Reading the interface of an antibody Fv on WbuC

The target is the cupin domain-containing protein WbuC, a bacterial cupin fold metalloprotein.

Target sequence: MTLIDQTLLDALSTEARQAPRGRKNRNFHPSDDFPAHRLLNAIEPGSYVMPHRHLDPAKGETIVVVRGAVGIVLFDDEGAVTATHRLVAGGEVVGIDLPAGTWHSVLGLQPGSVFFEAKAGPYVAMQAAERAPWAPAEGDAAATAYQTSLAQRFA

Starting antibody Fv, heavy chain (HC) and light chain (LC), each numbered sequentially: VH: EVQLLESGGGLVQPGGSLRLSCAVSGITFKYFEMNWVRQAPGKGLEWIGIIWPDGETNYATWAKGRFTISRDNSKNTVYLQMNSLRAEDTAVYYCARSRYDPFEPFYFDLWGQGTLVTVSS VL: DIQMTQSPSSVSASVGDRVTITCQSSPSIASFLVSWYQQKPGKAPKLLIYEDITLQSGVPSRFSGSGSGTDFTLTISSLQPEDFATYYCGGFNGVTFTATFGGGTKVEIK

Structure prediction before any mutation:
């Protein structure tokens, strides 16, 4: 049994700040093959999550912010932003349920932001059709400017 | 227990062809990308290519044209077809699982024990 | 394709020594696409470090990674008898979806 307390959340956010990508997950499922994936994600401002989608109809995902604030950006098939959603722990909107097939990216809007995520297992490697062809890859020279442009939509 | 087991290595003459297999158990094979990596005797690791769950492939520039990776998800097996073999292709050939997506950086977390291919007349 | 130039090609060291191994990429790559592997004679490689700094489960804390841009390092802070092996860096190009290994560094007893 593990309590999700401030000590756990602080440790995870410390790992996220140290990670090159500015984010870190904590899985509660015991293996990739487990049918119910439940995890925490700590995500710092400036972390770039490449726009992506999950094509398997079973891979809808629910996100609930447990600390801080998280931005969700939705896209059409050409990469135009169709919606943004600010999710805030303890606020009016605390989470989102994303259907399979939805192009999205996730942003940390405050230092120390953490969200809980639930989705069906098993883990499946991302396929080419699930990566956004109109967005820079993580680590590409263009990624920082692109991430900044998405973050400005929440300013 | 996860196992990656290469087979099909052996002696082959220059100019010949050989098909290697890697049988995968203990994980759900169809969900993962698979790689081939070789190591010539006394030399370093050399990445050959990757095959994704949907069957798309990417290769090292030197391997493109002579080596072809394929998979059969119904048999939990990845294959390496090697053509126009040369003496410098003599190596231990490993299959390896990699992981990559927005929440997993790229790395090779599972390796087979390898199968030896000797190209000699 | 990315080129990963690893140095030195070999190191003679004693138990307790600090050992540093470097990899230089051409072109630059994001540090989270760099990983490090240990290989003992007759065995398959074993993942030590991924995402530049993250230790794989079961890897002792004396191993650490660092670096950015073109320059990456693996450090063994206090060499142990079981650490005599060959070490490889690996890099991945997230645009072309191709991987590359460094040439390897053999760590051997002095």
């Amino acid at each position: 049994m593990t309590l999700i307390d401030q000590t756990l959340l602080d440790a995870l956010s410390t790992e996220a700040r140290q990670a090159p990508r500015g984010r870190k997950n904590r899985n509660f499922h015991p293996s990739d093959d487990f049918p119910a994936h439940r995890l925490l994600n700590a995500i710092e401002p400036g972390s770039y999550v490449m726009p992506h989608r999950h094509l398997d109809p079973a891979k809808g995902e629910t996100i609930v912010v447990v600390r801080g604030a998280v931005g969700i950006v939705l896209f059409d098939d050409e990469g135009a932003v169709t919606a943004t959603h600010r999710l805030v722990a303890g606020g009016e909107v605390v989470g989102i349920d994303l259907p399979a097939g939805t192009w999205h990216s996730v942003l940390g809007l405050q230092p120390g932001s953490v969200f809980f995520e639930a989705k069906a297992g098993p883990y499946v490697a991302m396929q080419a059709a699930e990566r956004a062809p109109w967005a820079p890859a993580e680590g590409d020279a263009a990624a920082t400017a692109y991430q900044t442009s998405l973050a400005q939509r929440f300013a | 227990e996860v196992q990656l087991l290469e087979s099909g290595g052996g002696l082959v003459q220059p100019g010949g062809s050989l098909r290697l297999s890697c049988a995968v158990s203990g994980i759900t094979f169809k969900y993962f990308e698979m790689n081939w990596v070789r190591q010539a005797p006394g030399k370093g690791l050399e990445w050959i290519g990757i095959i994704w769950p949907d069957g798309e492939t990417n290769y090292a520039t030197w391997a493109k044209g002579r080596f072809t990776i394929s998979r059969d998800n119904s048999k939990n097996t990845v294959y390496l077809q090697m053509n126009s073999l040369r003496a410098e292709d003599t190596a231990v050939y490993y299959c390896a699982r990699s992981r990559y997506d927005p929440f997993e950086p790229f790395y090779f977390d599972l390796w087979g024990q390898g199968t030896l291919v000797t190209v000699s007349s | 394709d990315i080129q990963m130039t690893q140095s030195p090609s070999s190191v003679s060291a004693s138990v307790g020594d600090r050992v540093t191994i470097t990899c230089q990429s051409s072109p630059s790559i994001a540090s989270f696409l760099v990983s490090w592997y240990q290989q003992k004679p007759g065995k398959a490689p074993k993942l030590l470090i991924y995402e530049d700094i993250t230790l794989q489960s079961g890897v002792p804390s004396r191993f650490s990674g660092s670096g950015s841009g073109t320059d990456f390092t693996l450090t063994i802070s206090s060499l142990q008898p079981e650490d005599f092996a060959t070490y490889y860096c690996g890099g991945f190009n997230g645009v072309t979806f191709t991987a590359t290994f460094g040439g390897g560094t053999k760590v051997e007893i002095k």

Every structure and every verdict on binding here is computed; nothing has been measured.

1. Q: LC Gly94 sits in CDR3 and only grazes the target's Ala137. The first candidate carries the mutation LC Gly94Leu. Does it weaken the interaction between the binder and the target?
A: No, the interaction is predicted to tighten, and Leu94 enters the template. The new side chain rests against the target's Glu138, and nearby HC residues gain contacts with Tyr123, Phe115 and Asn25. A likely reason is size: glycine has no side chain to offer here, and leucine does.

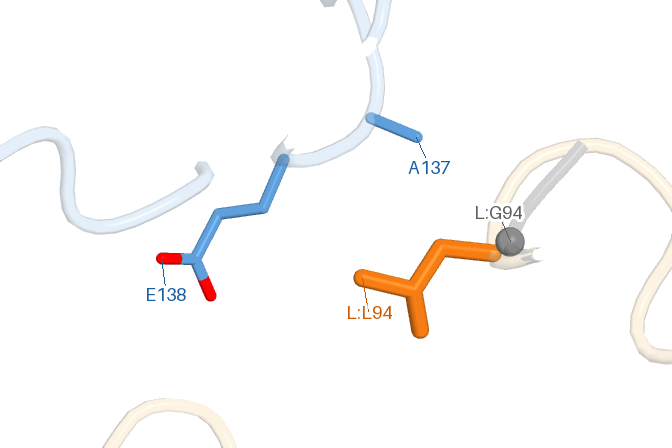
Close-up of LC Gly94Leu, with the old residue in gray, the new one in orange and the target's Ala137 and Glu138 in blue. Dashes in these pictures mark polar contacts in a single prediction; the text goes by what most predictions agree on, which may be fewer bonds.

2. Q: HC Phe103, in CDR3, lies against the target's Arg23, Asn41, Val49 and Phe115, while its backbone hydrogen-bonds to Arg21. I would like to ask, if you don't mind, whether HC Phe103Trp is bad news for the binding of the binder.
A: Neither good nor bad, by prediction; the template keeps Phe103. Trp103 retains the backbone bond and most of the packing, exchanging Val49 for Ile43. One large aromatic probably does much the same work as the other in this spot.

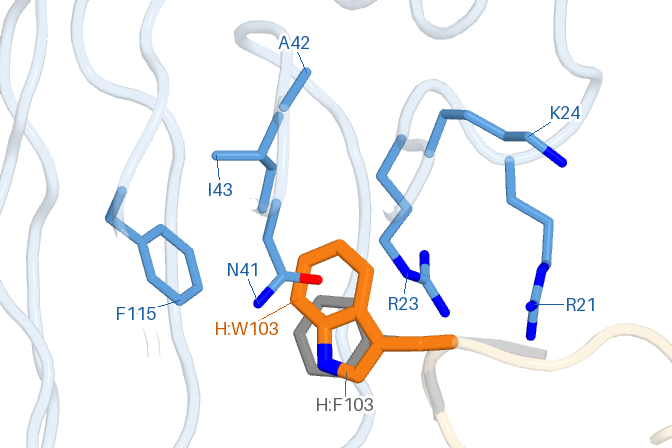
Close-up of HC Phe103Trp, with the target's Arg21, Arg23, Asn41, Ile43 and Phe115 among the residues drawn.

3. Q: This candidate has two mutations, HC Pro105Leu and LC Phe32Arg. Pro105, in HC CDR3, packs against the target's Arg21; Phe32, in LC CDR1, covers Pro20, Arg21 and Glu138. I'd be very thankful if you could tell me whether the variant loses or gains affinity relative to the template.
A: It is predicted to lose a great deal of affinity, and the template stands. Neither new side chain settles into a position the model trusts, so there are no new contacts to read. Placing an arginine near the target's Arg21 may add repulsion, but the two mutations came together and their shares of the loss cannot be separated.

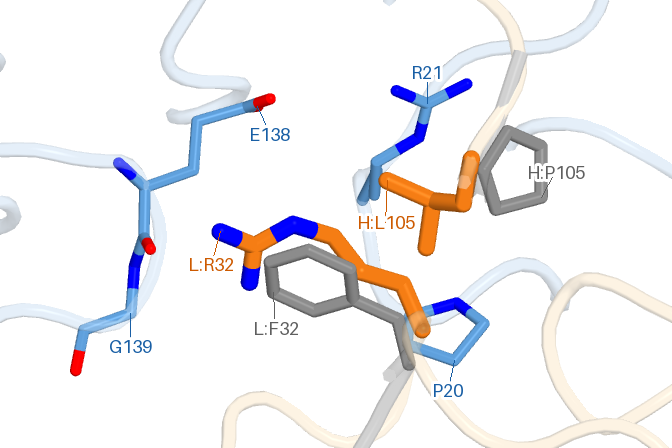
Close-up of HC Pro105Leu and LC Phe32Arg, with the target's Pro20, Arg21, Glu138 and Gly139.

4. Q: HC Phe103Trp returns, now paired with LC Phe97Asp. In the template, Phe103 packs on the target's Arg23, Asn41, Val49 and Phe115, and Phe97, in LC CDR3, lies on Arg131. Rank the pair against the template: which binds the target more strongly?
A: The variant is predicted to be stronger, so Trp103 and Asp97 both join the template. Trp103 spans Arg23, Asn25, Asn41, Ile43 and Phe115, and Asp97 forms a salt bridge with Arg131. Since Phe103Trp made little difference alone on this same template, the gain probably depends on Asp97, whose negative charge suits an arginine; Asp97 has not been tried without Trp103, however.

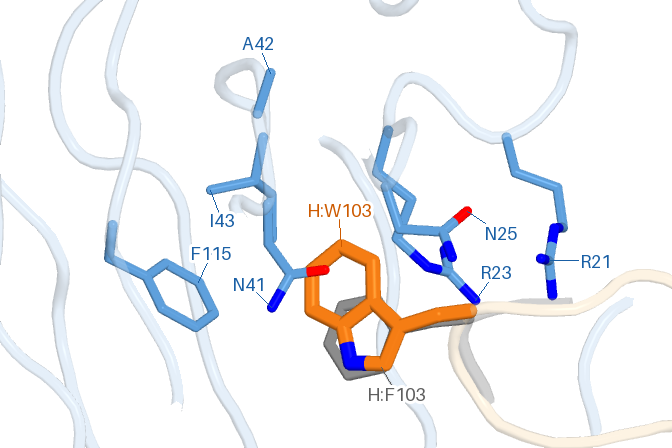
Close-up of HC Phe103Trp from the paired candidate, with the target's Arg23, Asn25, Asn41, Ile43 and Phe115 among the residues drawn.

5. Q: LC Leu94, now part of the template, packs on the target's Glu138 and makes a backbone hydrogen bond to Arg131. Would swapping the template for the LC Leu94His variant improve our hit against the target?
A: Yes, a predicted improvement, and His94 replaces Leu94 in the template. The direct contacts do not obviously explain it: His94 touches Arg131, Ala137 and Glu138 only lightly, although HC Tyr100 now packs on Glu138. A polar ring may simply be more at home than leucine beside these charged residues.

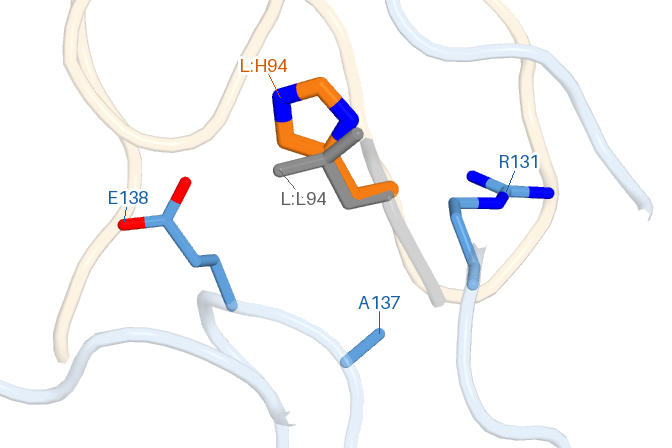
Close-up of LC Leu94His, with the target's Arg131, Ala137 and Glu138.

6. Q: HC Pro105 packs on the target's Arg21 near the end of CDR3. Does HC Pro105Gly undermine what the template already does well against the target?
A: Yes, it is predicted to undermine it severely, and Pro105 stays. Gly105 has only a faint contact with Arg21. HC Phe32, Glu33 and Asp54 each lose a contact too, and new ones from HC Pro53, Arg97 and Tyr100 do not make up for it. The likely root is the missing side chain, which leaves Arg21 poorly covered.

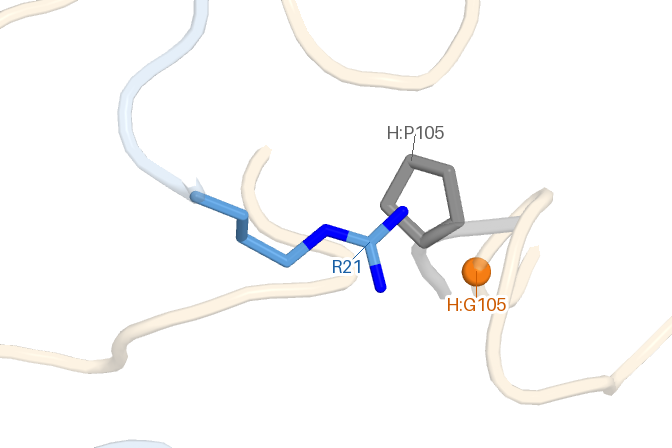
Close-up of HC Pro105Gly, with the target's Arg21.

7. Q: HC Phe32, in CDR1, packs on the target's Asp32 and Tyr123. Does HC Phe32Tyr weaken the interaction between the binder and the target?
A: No, the interaction is predicted to be essentially unaffected, and the template is unchanged. Tyr32 keeps both packing partners and adds a hydrogen bond to Asp32. The extra polar contact seems to be worth little here, perhaps because the aromatic ring already does the main job.

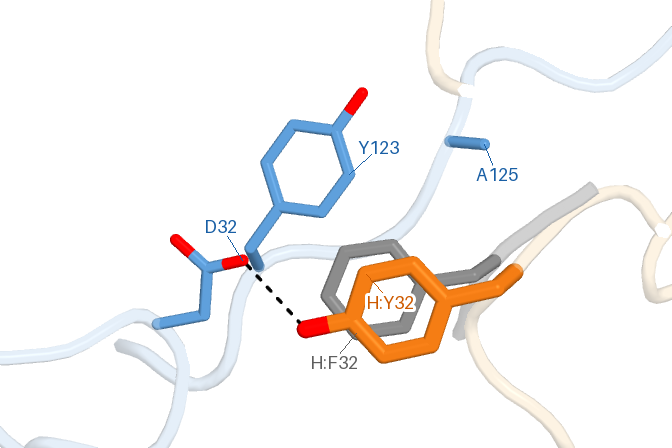
Close-up of HC Phe32Tyr, with the target's Asp32, Tyr123 and Ala125.

8. Q: HC Arg97, at the start of CDR3, makes slight contact with the target's Asp32. I would like to ask, if you don't mind, whether HC Arg97Tyr is bad news for the binding of the binder.
A: Yes, it's bad news: binding is predicted to be plainly weaker, and Arg97 stays. Tyr97 has no lasting contact with the target, and the backbone bond from HC Asp54 to Gln127 disappears as well. Even a loosely placed arginine probably helps beside an acidic residue, through a charge that tyrosine lacks.

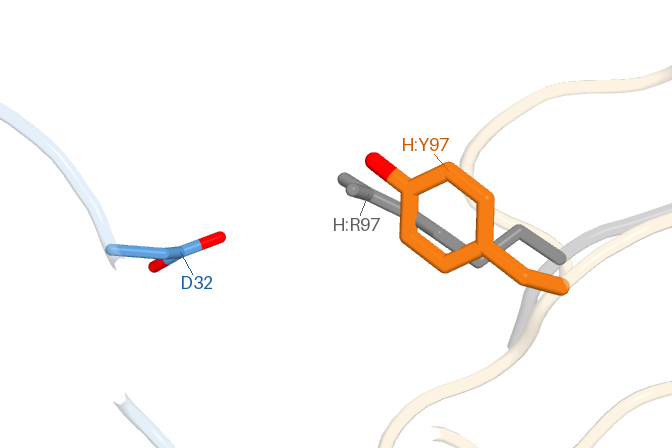
Close-up of HC Arg97Tyr, with the target's Asp32.

9. Q: LC Ile29, in CDR1, packs on the target's Gly139. I'd be very thankful if you could tell me whether the LC Ile29Val variant loses or gains affinity relative to the template.
A: Neither gain nor loss is predicted, and the template keeps Ile29. The slightly smaller Val29 only brushes Gly139, and HC Tyr100 no longer packs on Met126 or Glu138. Those losses might suggest a penalty, so the contacts do not explain the even result.

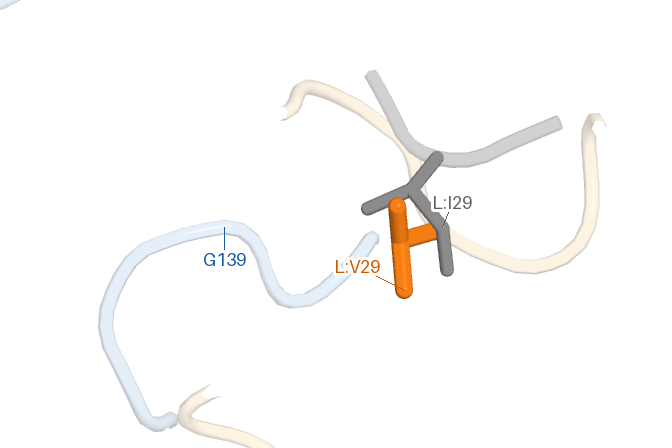
Close-up of LC Ile29Val, with the target's Gly139.

10. Q: HC Asp54, in CDR2, packs on the target's Gln127 and makes a backbone hydrogen bond to it. Rank HC Asp54Gly against the template: which binds the target more strongly?
A: Neither; the two are predicted to be equivalent, and Asp54 remains. Gly54 has only a slight touch on Gln127 and the backbone bond is gone, yet the ranking hardly moves. The likely reading is that this contact contributes little.

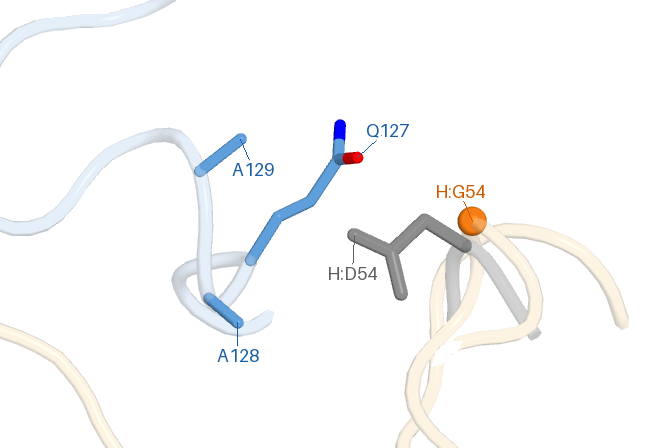
Close-up of HC Asp54Gly, with the target's Gln127, Ala128 and Ala129.

11. Q: LC Ser31, in CDR1, lies close to the target's Gly139 with little real contact. Would swapping the template for the LC Ser31Tyr variant improve our hit against the target?
A: No, it's predicted to be a lateral change, and Ser31 stays. Tyr31 reaches the target's Tyr48, and the backbone of neighboring LC Ala30 bonds with that of Gly139. The larger aromatic finds a partner, but probably one at the margin of the interface.

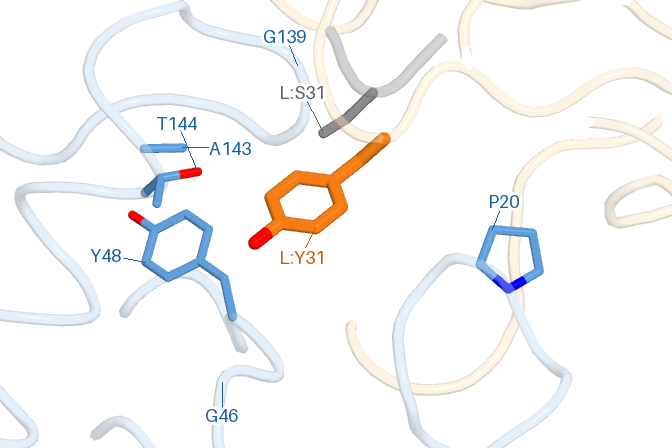
Close-up of LC Ser31Tyr, with the target's Tyr48 and Gly139 among the residues drawn.

12. Q: LC His94 lightly touches the target's Arg131, Ala137 and Glu138. Does LC His94Gly undermine what the template already does well against the target?
A: Yes, the predicted damage is large, and His94 stays. Gly94 still skims Ala137 and Glu138 but no longer reaches Arg131, and HC Tyr100 loses its packing on Met126 and its hydrogen bond to Glu138. As with the original glycine, the probable fault is the absence of a side chain.

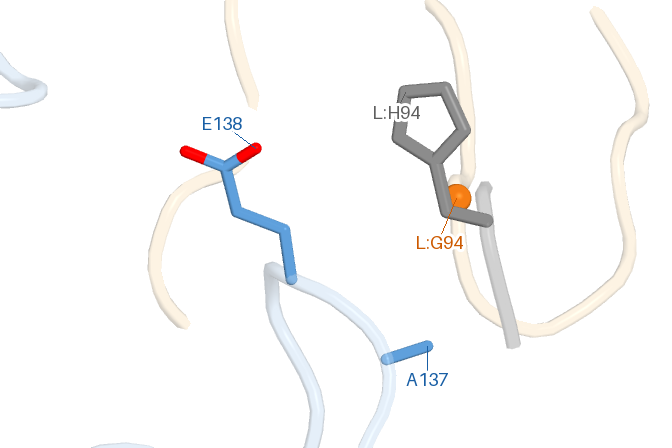
Close-up of LC His94Gly, with the target's Ala137 and Glu138.

13. Q: HC Tyr100, in CDR3, packs on the target's Met126 and Glu138, hydrogen-bonds to Glu138, and pairs backbone to backbone with Met126. Does HC Tyr100Leu weaken the interaction between the binder and the target?
A: Yes, it is predicted to weaken it greatly, and Tyr100 stays. Leu100 keeps the backbone pairing with Met126 and adds a backbone bond to Tyr123, but every contact with Glu138 is lost. Leucine has neither the aromatic ring nor the hydroxyl, which probably accounts for much of the drop.

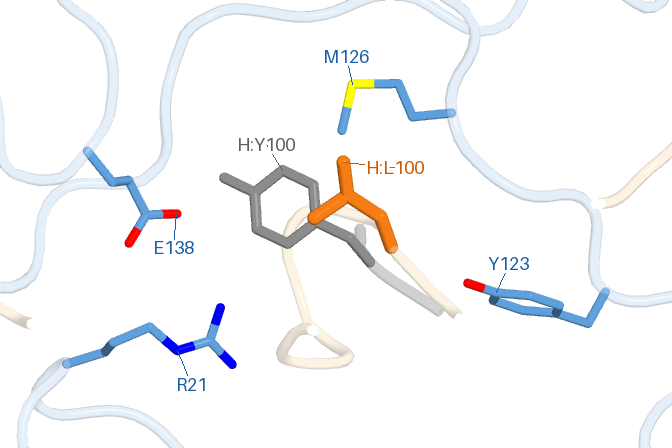
Close-up of HC Tyr100Leu, with the target's Arg21, Tyr123, Met126 and Glu138.

14. Q: LC His94 is back under test, with the same light contacts to Arg131, Ala137 and Glu138. I would like to ask, if you don't mind, whether LC His94Arg is bad news for the binding of the binder.
A: Yes, very bad news, by prediction, and His94 stays. Arg94 packs on Ala137 but sits close to the target's Arg131, and HC Tyr100 gives up its packing on Glu138. Two positive charges near each other probably repel.

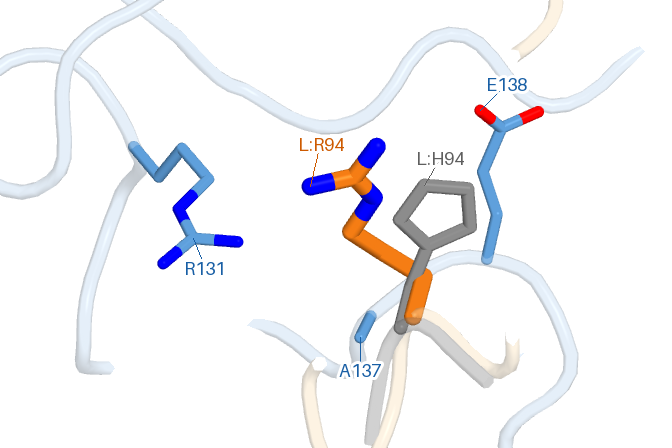
Close-up of LC His94Arg, with the target's Arg131, Ala137 and Glu138.

15. Q: LC Ser31 barely meets the target's Gly139. I'd be very thankful if you could tell me whether the LC Ser31Thr variant loses or gains affinity relative to the template.
A: Neither gain nor loss is predicted, and Ser31 stays. The Thr31 side chain hydrogen-bonds to the backbone of Gly139, and HC Glu104 packs on Tyr123. A single added polar contact is probably too minor to count here.

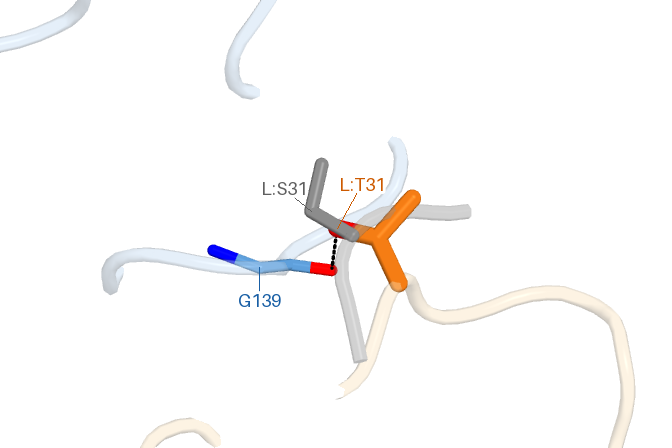
Close-up of LC Ser31Thr, with the target's Gly139.

16. Q: Two mutations come together, HC Asp101Tyr and LC Ile53Thr. Asp101, in HC CDR3, hydrogen-bonds to and packs on the target's Tyr123; Ile53, in LC CDR2, packs on Gln18. Rank the pair against the template: which binds the target more strongly?
A: The template is predicted to bind far more strongly, and it stands. Tyr101 finds Lys119 and still packs on Tyr123, but Thr53 has no stable contact, and HC Tyr100 loses its backbone pairing with Met126 and its packing on Glu138. Swapping in a bulkier Tyr101 may disturb its neighbor, while the smaller, more polar Thr53 gives up greasy contact; the pair does not show which matters more.

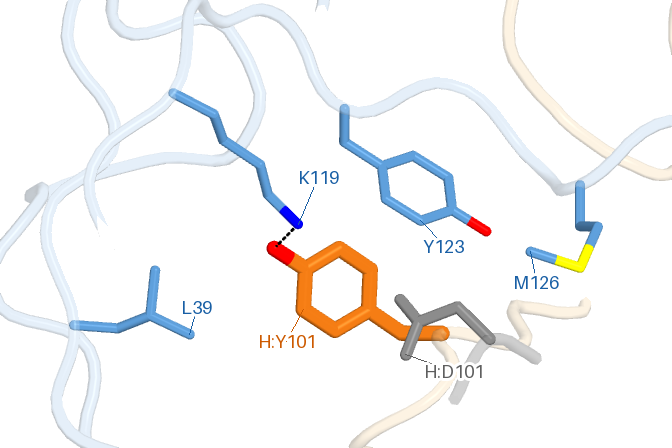
Close-up of HC Asp101Tyr from the paired candidate, with the target's Leu39, Lys119, Tyr123 and Met126.

17. Q: LC Ser31, with its faint contact to the target's Gly139, is mutated once more. Would swapping the template for the LC Ser31Phe variant improve our hit against the target?
A: No, it's another lateral change by prediction, and Ser31 stays. Phe31 packs on Gly139, but, as with tyrosine and threonine, the added contact brings no visible benefit. The position probably lies where side-chain size and polarity matter little.

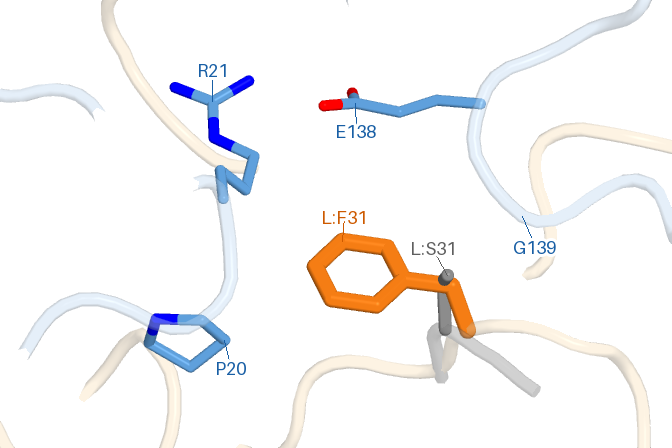
Close-up of LC Ser31Phe, with the target's Pro20, Arg21, Glu138 and Gly139.

The overall best is therefore the template set by candidate 5, which carries HC Phe103Trp, LC Gly94His and LC Phe97Asp. It is predicted to bind far better than the starting Fv.

Best design: VH: EVQLLESGGGLVQPGGSLRLSCAVSGITFKYFEMNWVRQAPGKGLEWIGIIWPDGETNYATWAKGRFTISRDNSKNTVYLQMNSLRAEDTAVYYCARSRYDPWEPFYFDLWGQGTLVTVSS VL: DIQMTQSPSSVSASVGDRVTITCQSSPSIASFLVSWYQQKPGKAPKLLIYEDITLQSGVPSRFSGSGSGTDFTLTISSLQPEDFATYYCGGFNHVTDTATFGGGTKVEIK

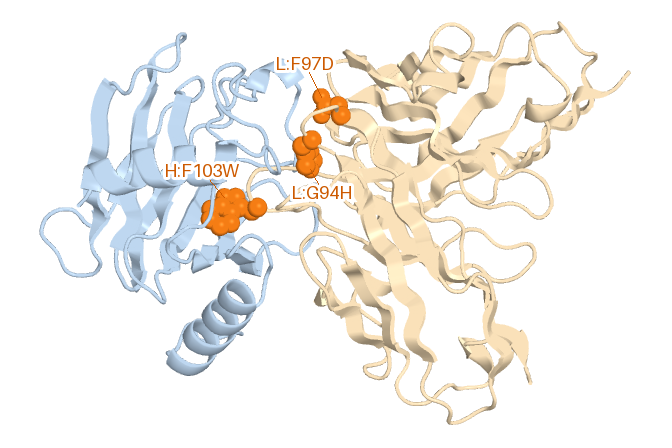
The whole final complex, with the target in pale blue, the binder in pale orange and the side chains that differ from the start as orange spheres.

What this target wants from a binder, as far as the predictions go, is a well-filled HC CDR3 with matched charges around it. At HC 100 they favor tyrosine, which can both pack and hydrogen-bond near Met126 and Glu138; leucine is a poor substitute. At HC 103 a large aromatic suits the patch around Arg23, Asn41 and Phe115, with phenylalanine and tryptophan about equal when swapped alone. HC 105 favors proline against Arg21: glycine fails there, and leucine fails in company with another mutation. HC 97 favors a positive charge near Asp32.

On the light chain, position 97 appears to want an acid facing Arg131, though that rests on a paired candidate. Position 94 favors a side chain of moderate size, with histidine ahead of leucine; glycine leaves it empty and arginine brings a like charge to Arg131. HC Asp101, LC Phe32 and LC Ile53 are best left alone, with the caution that each was changed only alongside another residue.

HC 32, HC 54, LC 29 and LC 31 tolerate the changes tried, so new contacts there promise little. The predictions favor avoiding glycine where a side chain covers the target, and positive charge beside the target's arginines.